# Side-chain replacements in a nanobody designed against RuvC

The target is the bacterial crossover junction endodeoxyribonuclease RuvC: MRILGLDPGIRCTGYGLIAVHSREPTLVDYGTITPPPDATMGERLAVLYDDLAQLIDMTKPDELAIEATFYGINVKSALILGQAKGVALLCAAHHRLPAAEYAPRKVKLATTGNGRAAKEQVQYMVQRILNMDHPPQPMDASDALAVAICHHQQRRLAGVGLSAKIPGA

The starting binder is a 118-residue nanobody: QVQLQESGGGLVQAGGSLRLSCAASGTTLSKYSMGWYRQAPGKEREFVATIFRGSLETYADSVKGRFTISRDNAKNTVYLQMNSLKPEDTAVYYCAVRSPGEFNDYYWGQGTQVTVSS

Predicted starting complex, target first:
């Protein structure tokens, strides 16, 4: 089973792919999608969609996990993040991928045990959990791997009846 | 600097087999995701198969069960075993290496022609 994690953004979208055949996740792939710096908003969204569609075709994920933003950011930033997330969710729907959304605090808690962890602490724990020789770079890709790990943890807890979070439709 | 050289292409009858090779220099392939892509005349380049750093293999639906990607780290070489070939498999086949980083940031080989006759 493969989980594709996303950290959506207009300037840079992180992605991370993990495989779970047993209880332990293994690293499959990670990286970023970065539209040209002088592209219009529409062009950036098109690059995100096209590259994500190609990534899904190439990696064959079974489920998608996206970091959600619910509180504490200004309206302009929320609208911009919403556009990138919307394109990612549309692409997932076109590929019939079940998608789940996770708050940043939940992602940090799942990877580090601390919902207020610094991004560097999350990055270190991602490296440890996935047995990587080096910390994942860049940080957007590290964040995306953390989202995928979070999804794996939530699925496992639901499977043992301790805590249920059903992936969103 | 990464350099890739494909070999093993040629003309084969439908139902036949070919084995493509991609030798790398300037790096150690075990650090990378390696893939095969193909481009038929008048079509866009399409994904065929990838072998990831963790040795997970993925395939395009059109080749699954017929093609096998593999890696020999001692020879710094990636292979594509193509069985049960069909005329629609006719294309130039490219080896590609993607380092961890930007999506679509690939090093490409020169390509090798595969032609499958009826």
């Amino acid at each position: 089973m493969r989980i594709l994690g996303l950290d959506p953004g207009i300037r840079c979208t992180g992605y991370g792919l993990i495989a779970v055949h047993s209880r332990e996740p293994t690293l499959v792939d990670y990286g970023t999608i970065t539209p040209p710096p002088d592209a219009t908003m529409g062009e950036r969204l098109a690059v995100l969609y096209d590259d994500l569609a190609q990534l899904i075709d190439m990696t064959k994920p079974d489920e998608l996990a996206i970091e959600a933003t619910f509180y504490g950011i200004n309206v302009k930033s929320a609208l911009i993040l919403g556009q990138a997330k919307g394109v990612a969710l549309l692409c997932a729907a076109h590929h019939r991928l079940p998608a789940a959304e996770y708050a940043p605090r939940k992602v940090k808690l799942a990877t580090t045990g601390n919902g207020r962890a610094a991004k560097e602490q999350v990055q270190y724990m991602v490296q440890r959990i996935l047995n990587m020789d080096h910390p994942p770079q860049p940080m957007d890709a590290s964040d995306a791997l953390a989202v995928a790990i979070c999804h794996h943890q939530q699925r496992r807890l639901a499977g043992v009846g301790l805590s249920a979070k059903i992936p969103g439709a | 600097q990464v350099q890739l050289q494909e070999s093993g292409g040629g003309l084969v009858q439908a139902g036949g087999s070919l084995r493509l090779s991609c030798a790398a220099s300037g790096t150690t392939l075990s650090k990378y995701s390696m893939g095969w892509y193909r481009q038929a005349p008048g079509k866009e380049r399409e994904f065929v198969a990838t072998i990831f750093r963790g040795s997970l293999e993925t395939y395009a639906d059109s080749v699954k069960g017929r093609f096998t990607i593999s890696r020999d780290n001692a020879k710094n070489t990636v292979y594509l075993q193509m069985n049960s070939l069909k005329p629609e498999d006719t294309a130039v086949y490219y080896c590609a290496v993607r380092s961890p980083g930007e999506f679509n940031d690939y090093y490409w080989g020169q390509g090798t022609q595969v032609t499958v006759s009826s």

The site on RuvC spans strand residues, including Y15 and V28 to I33, and a neighboring helix bearing D51, Q54, L55, M58 and T59. The nanobody meets it mainly through its CDR2 and CDR3 loops. Numbering is sequential along each chain, without an antibody scheme.

All structures and effects on binding are computed, and none has been tested experimentally. Each candidate makes one replacement in the template, the best design so far, and is compared with it.

## R98K

In CDR3, the binder's R98 hydrogen-bonds to target Y15 and forms a salt bridge with D29. With lysine here, predicted affinity falls sharply, and the template stands. The candidate has no reliable modeled placement. Positive charge alone seems insufficient, probably because arginine's broad guanidinium group can serve several partners at once.

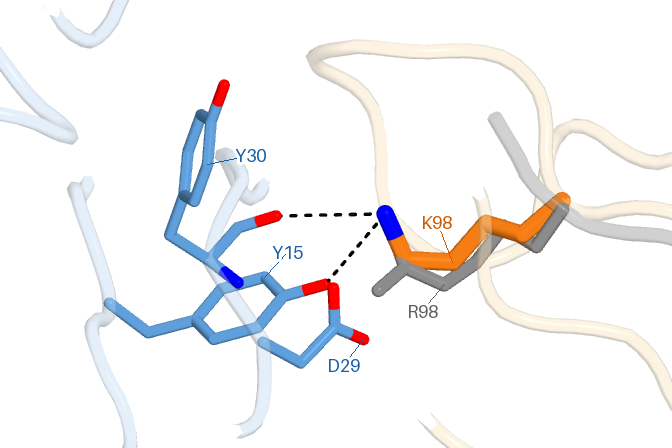
R98K beside target Y15, D29 and Y30, with the old side chain gray, the new one orange and target residues blue. Only one of the repeated predictions is pictured each time, with dashes for its possible hydrogen bonds; only those that persist from model to model count as bonds in the text.

## G54P

The binder's G54, in CDR2, only grazes target L27. Proline raises predicted affinity, and this candidate becomes the template. Contact with L27 remains marginal, so the gain may come from proline holding the loop in a suitable shape.

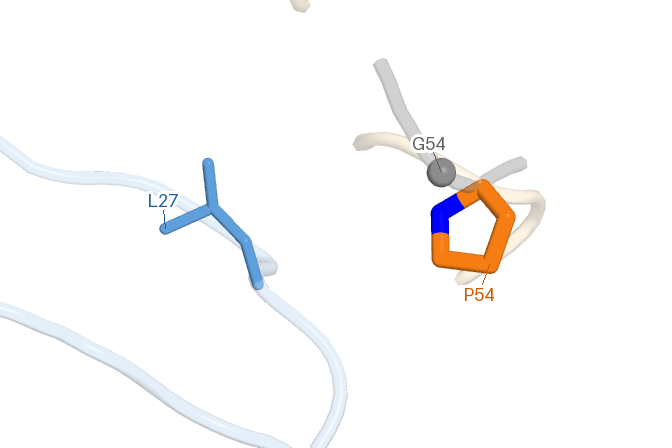
G54P near target L27.

## T50S

T50, also in the binder's CDR2, brushes target M58. Changing it to serine brings a steep fall in predicted affinity, so threonine stays. Serine still brushes M58, but binder T58 loses contact with target K60. Threonine's methyl group may support the surrounding structure, though the contacts hardly explain so large an effect.

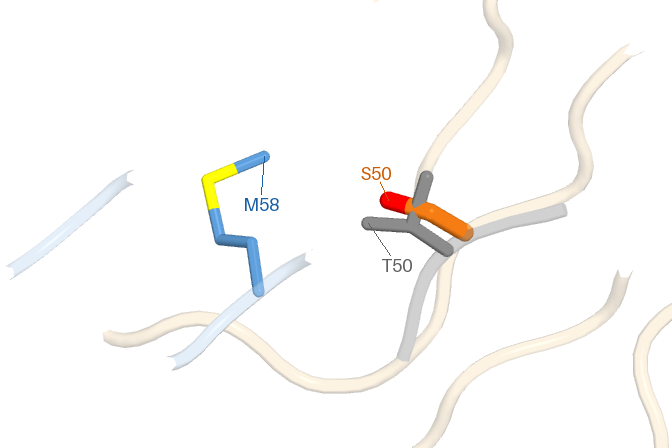
T50S near target M58.

## F52Y

The binder's F52 rests against target V28, D29 and T59. Predicted affinity falls heavily with tyrosine, which is discarded. No dependable complex emerges, perhaps because the added hydroxyl finds too little room at this patch.

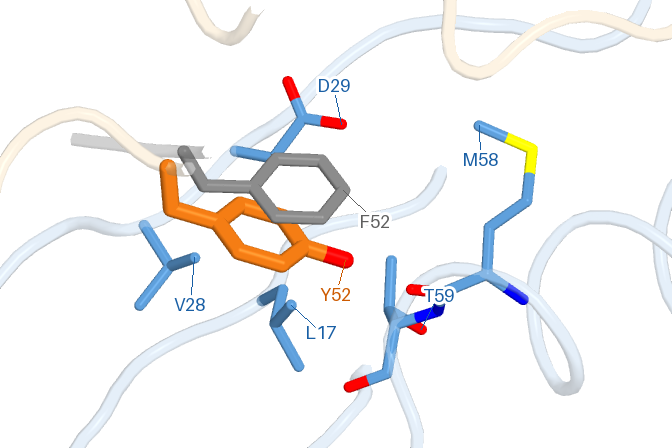
F52Y overlaid on the template's pose, with target L17, V28, D29, M58 and T59.

## S55G

S55 in the binder's CDR2 has no consistent contact with RuvC. When it becomes glycine, predicted affinity rises, and the template takes the replacement. Glycine makes no consistent contact either, but neighboring P54 now lies against target V28. Glycine's backbone freedom plausibly eases the turn after the proline.

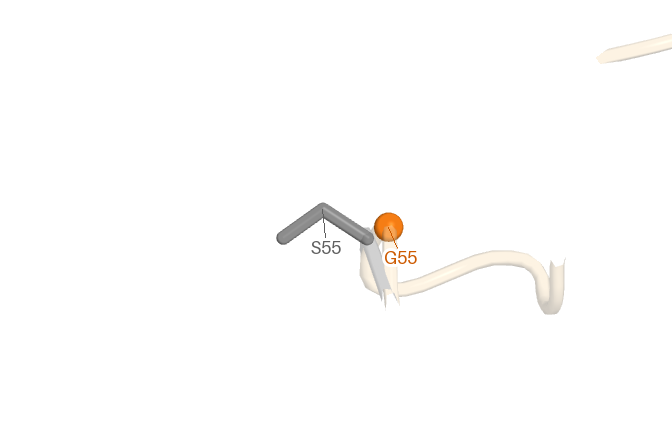
S55G, with no target residue close enough to draw.

## E102L

The binder's E102, in CDR3, hydrogen-bonds to target T32 and T34, including the T34 backbone, and leans on I33 and T34. Leucine lowers predicted affinity and is dropped. It only skims the threonines, and its inability to accept side-chain hydrogen bonds likely accounts for the loss.

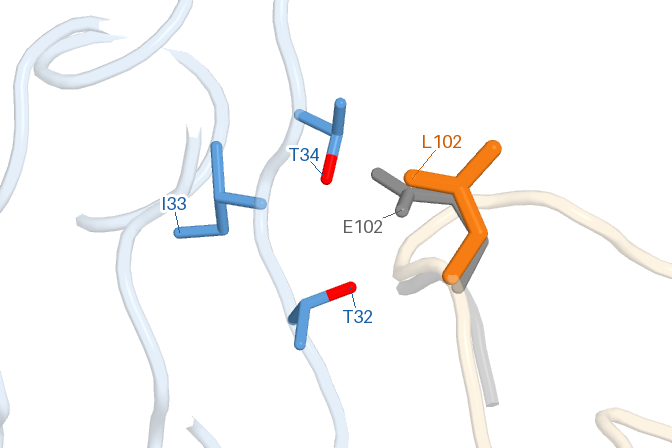
E102L beside target T32, I33 and T34.

## F103Y

The binder's F103 nestles between strand and helix, among target Y15, I33, D51, Q54, L55 and M58, while its backbone hydrogen-bonds to that of T32. Predicted affinity falls with tyrosine, leaving the template unchanged.

Tyrosine keeps the T32 bond and adds one to the L55 backbone, but loses I33, Q54 and M58. Binder E102 also packs less well, and R98 loses a bond the template makes to the target's Y30 backbone. Accommodating the hydroxyl apparently shifts the loop, costing more than the new bond returns.

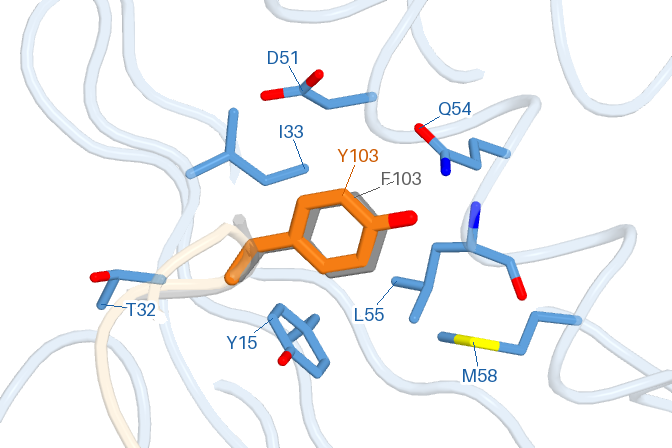
F103Y among target Y15, T32, I33, D51, Q54, L55 and M58.

## F103Q

Glutamine now replaces the same binder phenylalanine, wedged between target Y15, I33 and the helix. The fall in predicted affinity is large, and F103 remains. The candidate's placement is uncertain. A flexible, polar side chain is presumably a poor substitute for a nonpolar ring in this pocket.

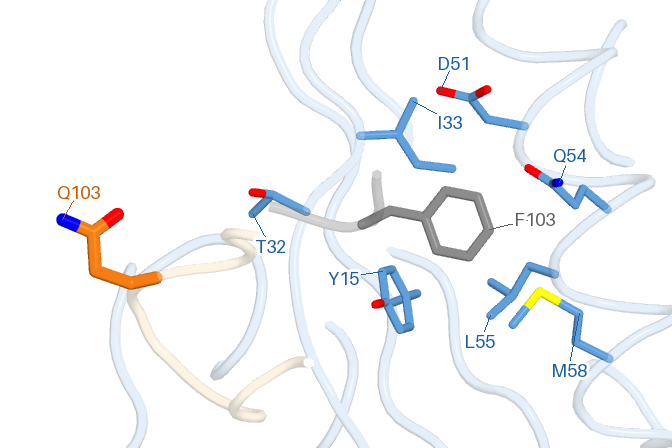
F103Q overlaid on the template's pose, with target Y15, I33, L55 and neighbors.

## R98V

In the current template, binder R98 engages target Y15, D29 and the Y30 backbone. Valine sends predicted affinity far down and is set aside. As with lysine, the complex cannot be modeled reliably. Valine lacks reach, charge and side-chain donors, so both results suggest a need for the guanidinium group.

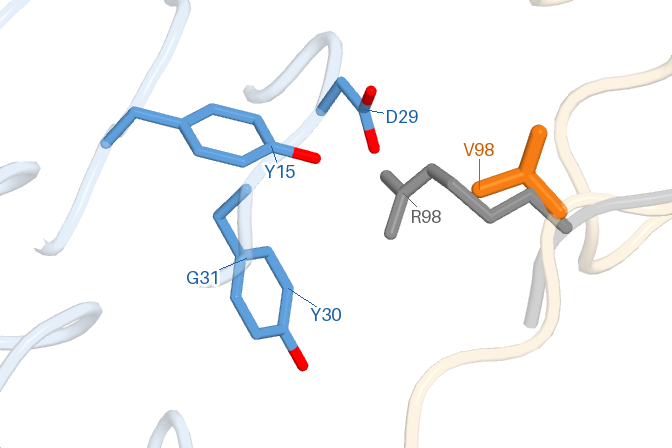
R98V overlaid on the template's pose, with target Y15, D29, Y30 and G31.

## L56I

The binder's L56, in CDR2, now lies against target R2. With its isomer isoleucine, predicted affinity rises, giving a new template. I56 contacts V28 instead, while binder F103 loses touch with target M58. Branching closer to the backbone may suit the nonpolar surface of V28.

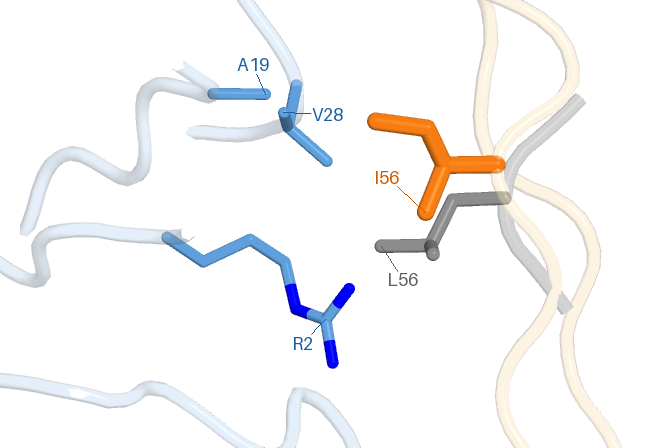
L56I near target R2, A19 and V28.

## E102D

Aspartate shortens binder E102, which bonds to target T32 and T34 and rests on I33, while preserving its charge. Predicted affinity holds about level, and the template keeps glutamate. D102 retains the hydrogen bonds to T34 but gives up T32 and I33, and binder F103 regains target M58. Set beside leucine, this suggests that bonding to T34 matters more than length.

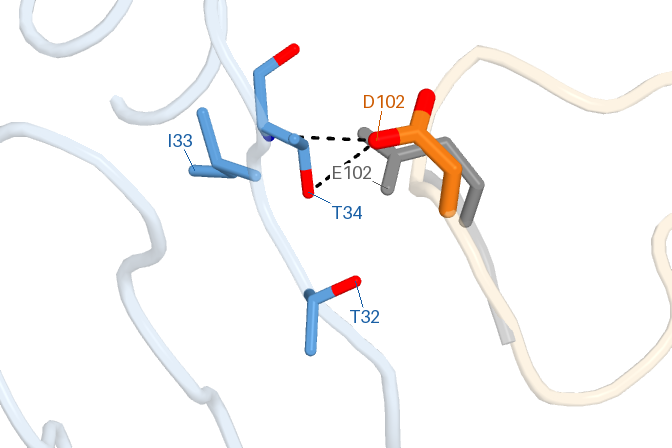
E102D beside target T32, I33 and T34.

## G101L

The binder's G101, in CDR3, pairs backbone to backbone with target T32. Introducing leucine makes predicted affinity fall, so glycine is retained. A backbone bond to T32 survives, and the contacts offer no clear cause. The larger residue may strain the loop.

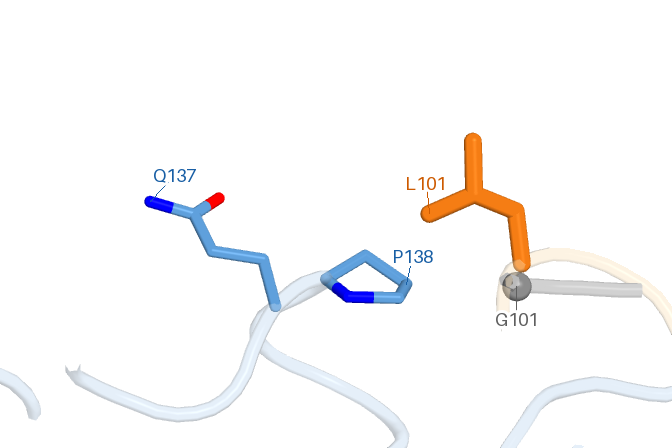
G101L with target Q137 and P138.

## N104K

N104 in the binder's CDR3 hydrogen-bonds to D51 on the target helix. Predicted affinity rises with lysine, which enters the template. K104 forms a salt bridge with D51 and a hydrogen bond with Q54, although binder P54 loses a contact with target T26. Lysine's length and positive charge likely suit this acidic spot.

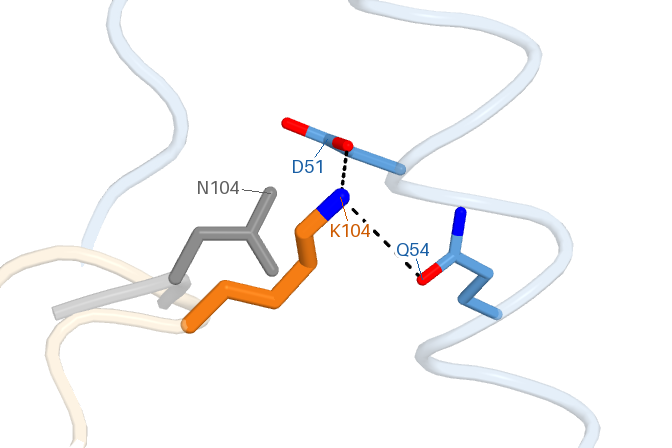
N104K beside target D51 and Q54.

## P54S

The binder's P54 sits against target V28. Serine causes a fall in predicted affinity, and proline keeps its place. S54 makes only glancing contact with L27 and V28. Proline has now outperformed both glycine and serine, consistent with a benefit from its rigid, nonpolar ring.

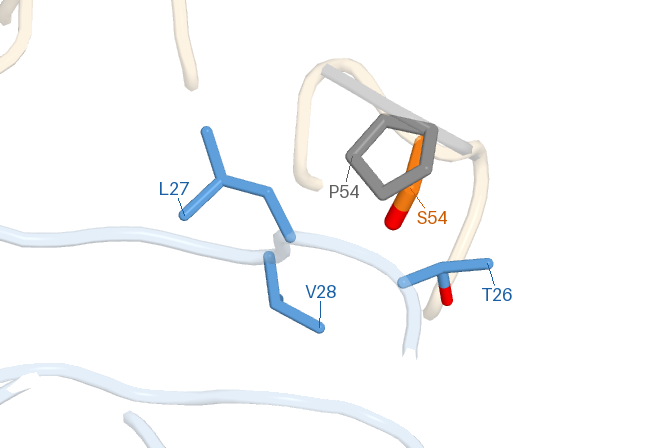
P54S near target T26, L27 and V28.

## T58Q

The binder's T58, in CDR2, hydrogen-bonds to the backbone of target M58 and touches T59 and K60. With glutamine, predicted affinity falls a long way, and the candidate is not adopted.

Q58 keeps T59 and K60 but loses the hydrogen bond. Elsewhere, binder P100 leaves target Y30, while binder P54 and F103 regain target T26 and M58, respectively. Glutamine is probably too long to bond where threonine's hydroxyl does.

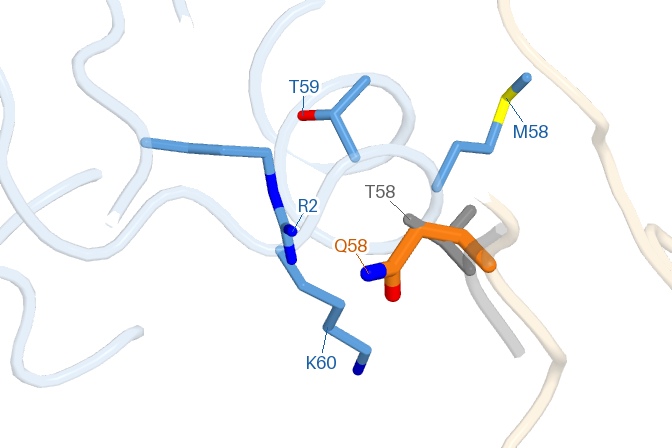
T58Q near target R2, M58, T59 and K60.

## The final design

The best design carries G54P, S55G, L56I and N104K, and its predicted affinity is far above that of the start: QVQLQESGGGLVQAGGSLRLSCAASGTTLSKYSMGWYRQAPGKEREFVATIFRPGIETYADSVKGRFTISRDNAKNTVYLQMNSLKPEDTAVYYCAVRSPGEFKDYYWGQGTQVTVSS

Its interface is modeled with confidence. The binder's framework also contributes, with F47 against target M58 and D61 forming a salt bridge with target K60.

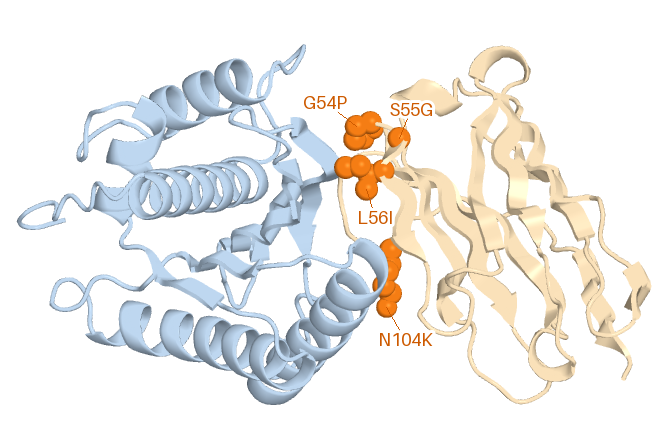
The final complex, with the target pale blue, the binder pale orange and replaced side chains as orange spheres.

## What this target wants from a binder

In CDR3, the predictions favor arginine at 98 for target Y15, D29 and Y30, and phenylalanine at 103 between strand and helix. Around these anchors they favor glycine at 101 beside target T32, either acidic residue at 102 for T34, and lysine at 104 for D51 and Q54.

In CDR2, they favor phenylalanine at 52, threonine at 50 and 58 near target M58, and a proline, glycine and isoleucine run at 54 to 56 that presents nonpolar surface to V28.

The changes they disfavor include adding hydroxyls to the rings at 52 and 103, making 103 polar, enlarging 58 or 101, and putting a nonpolar residue at 102. Chemical resemblance is no guarantee here, since R98K, T50S and F52Y each bring a large predicted loss.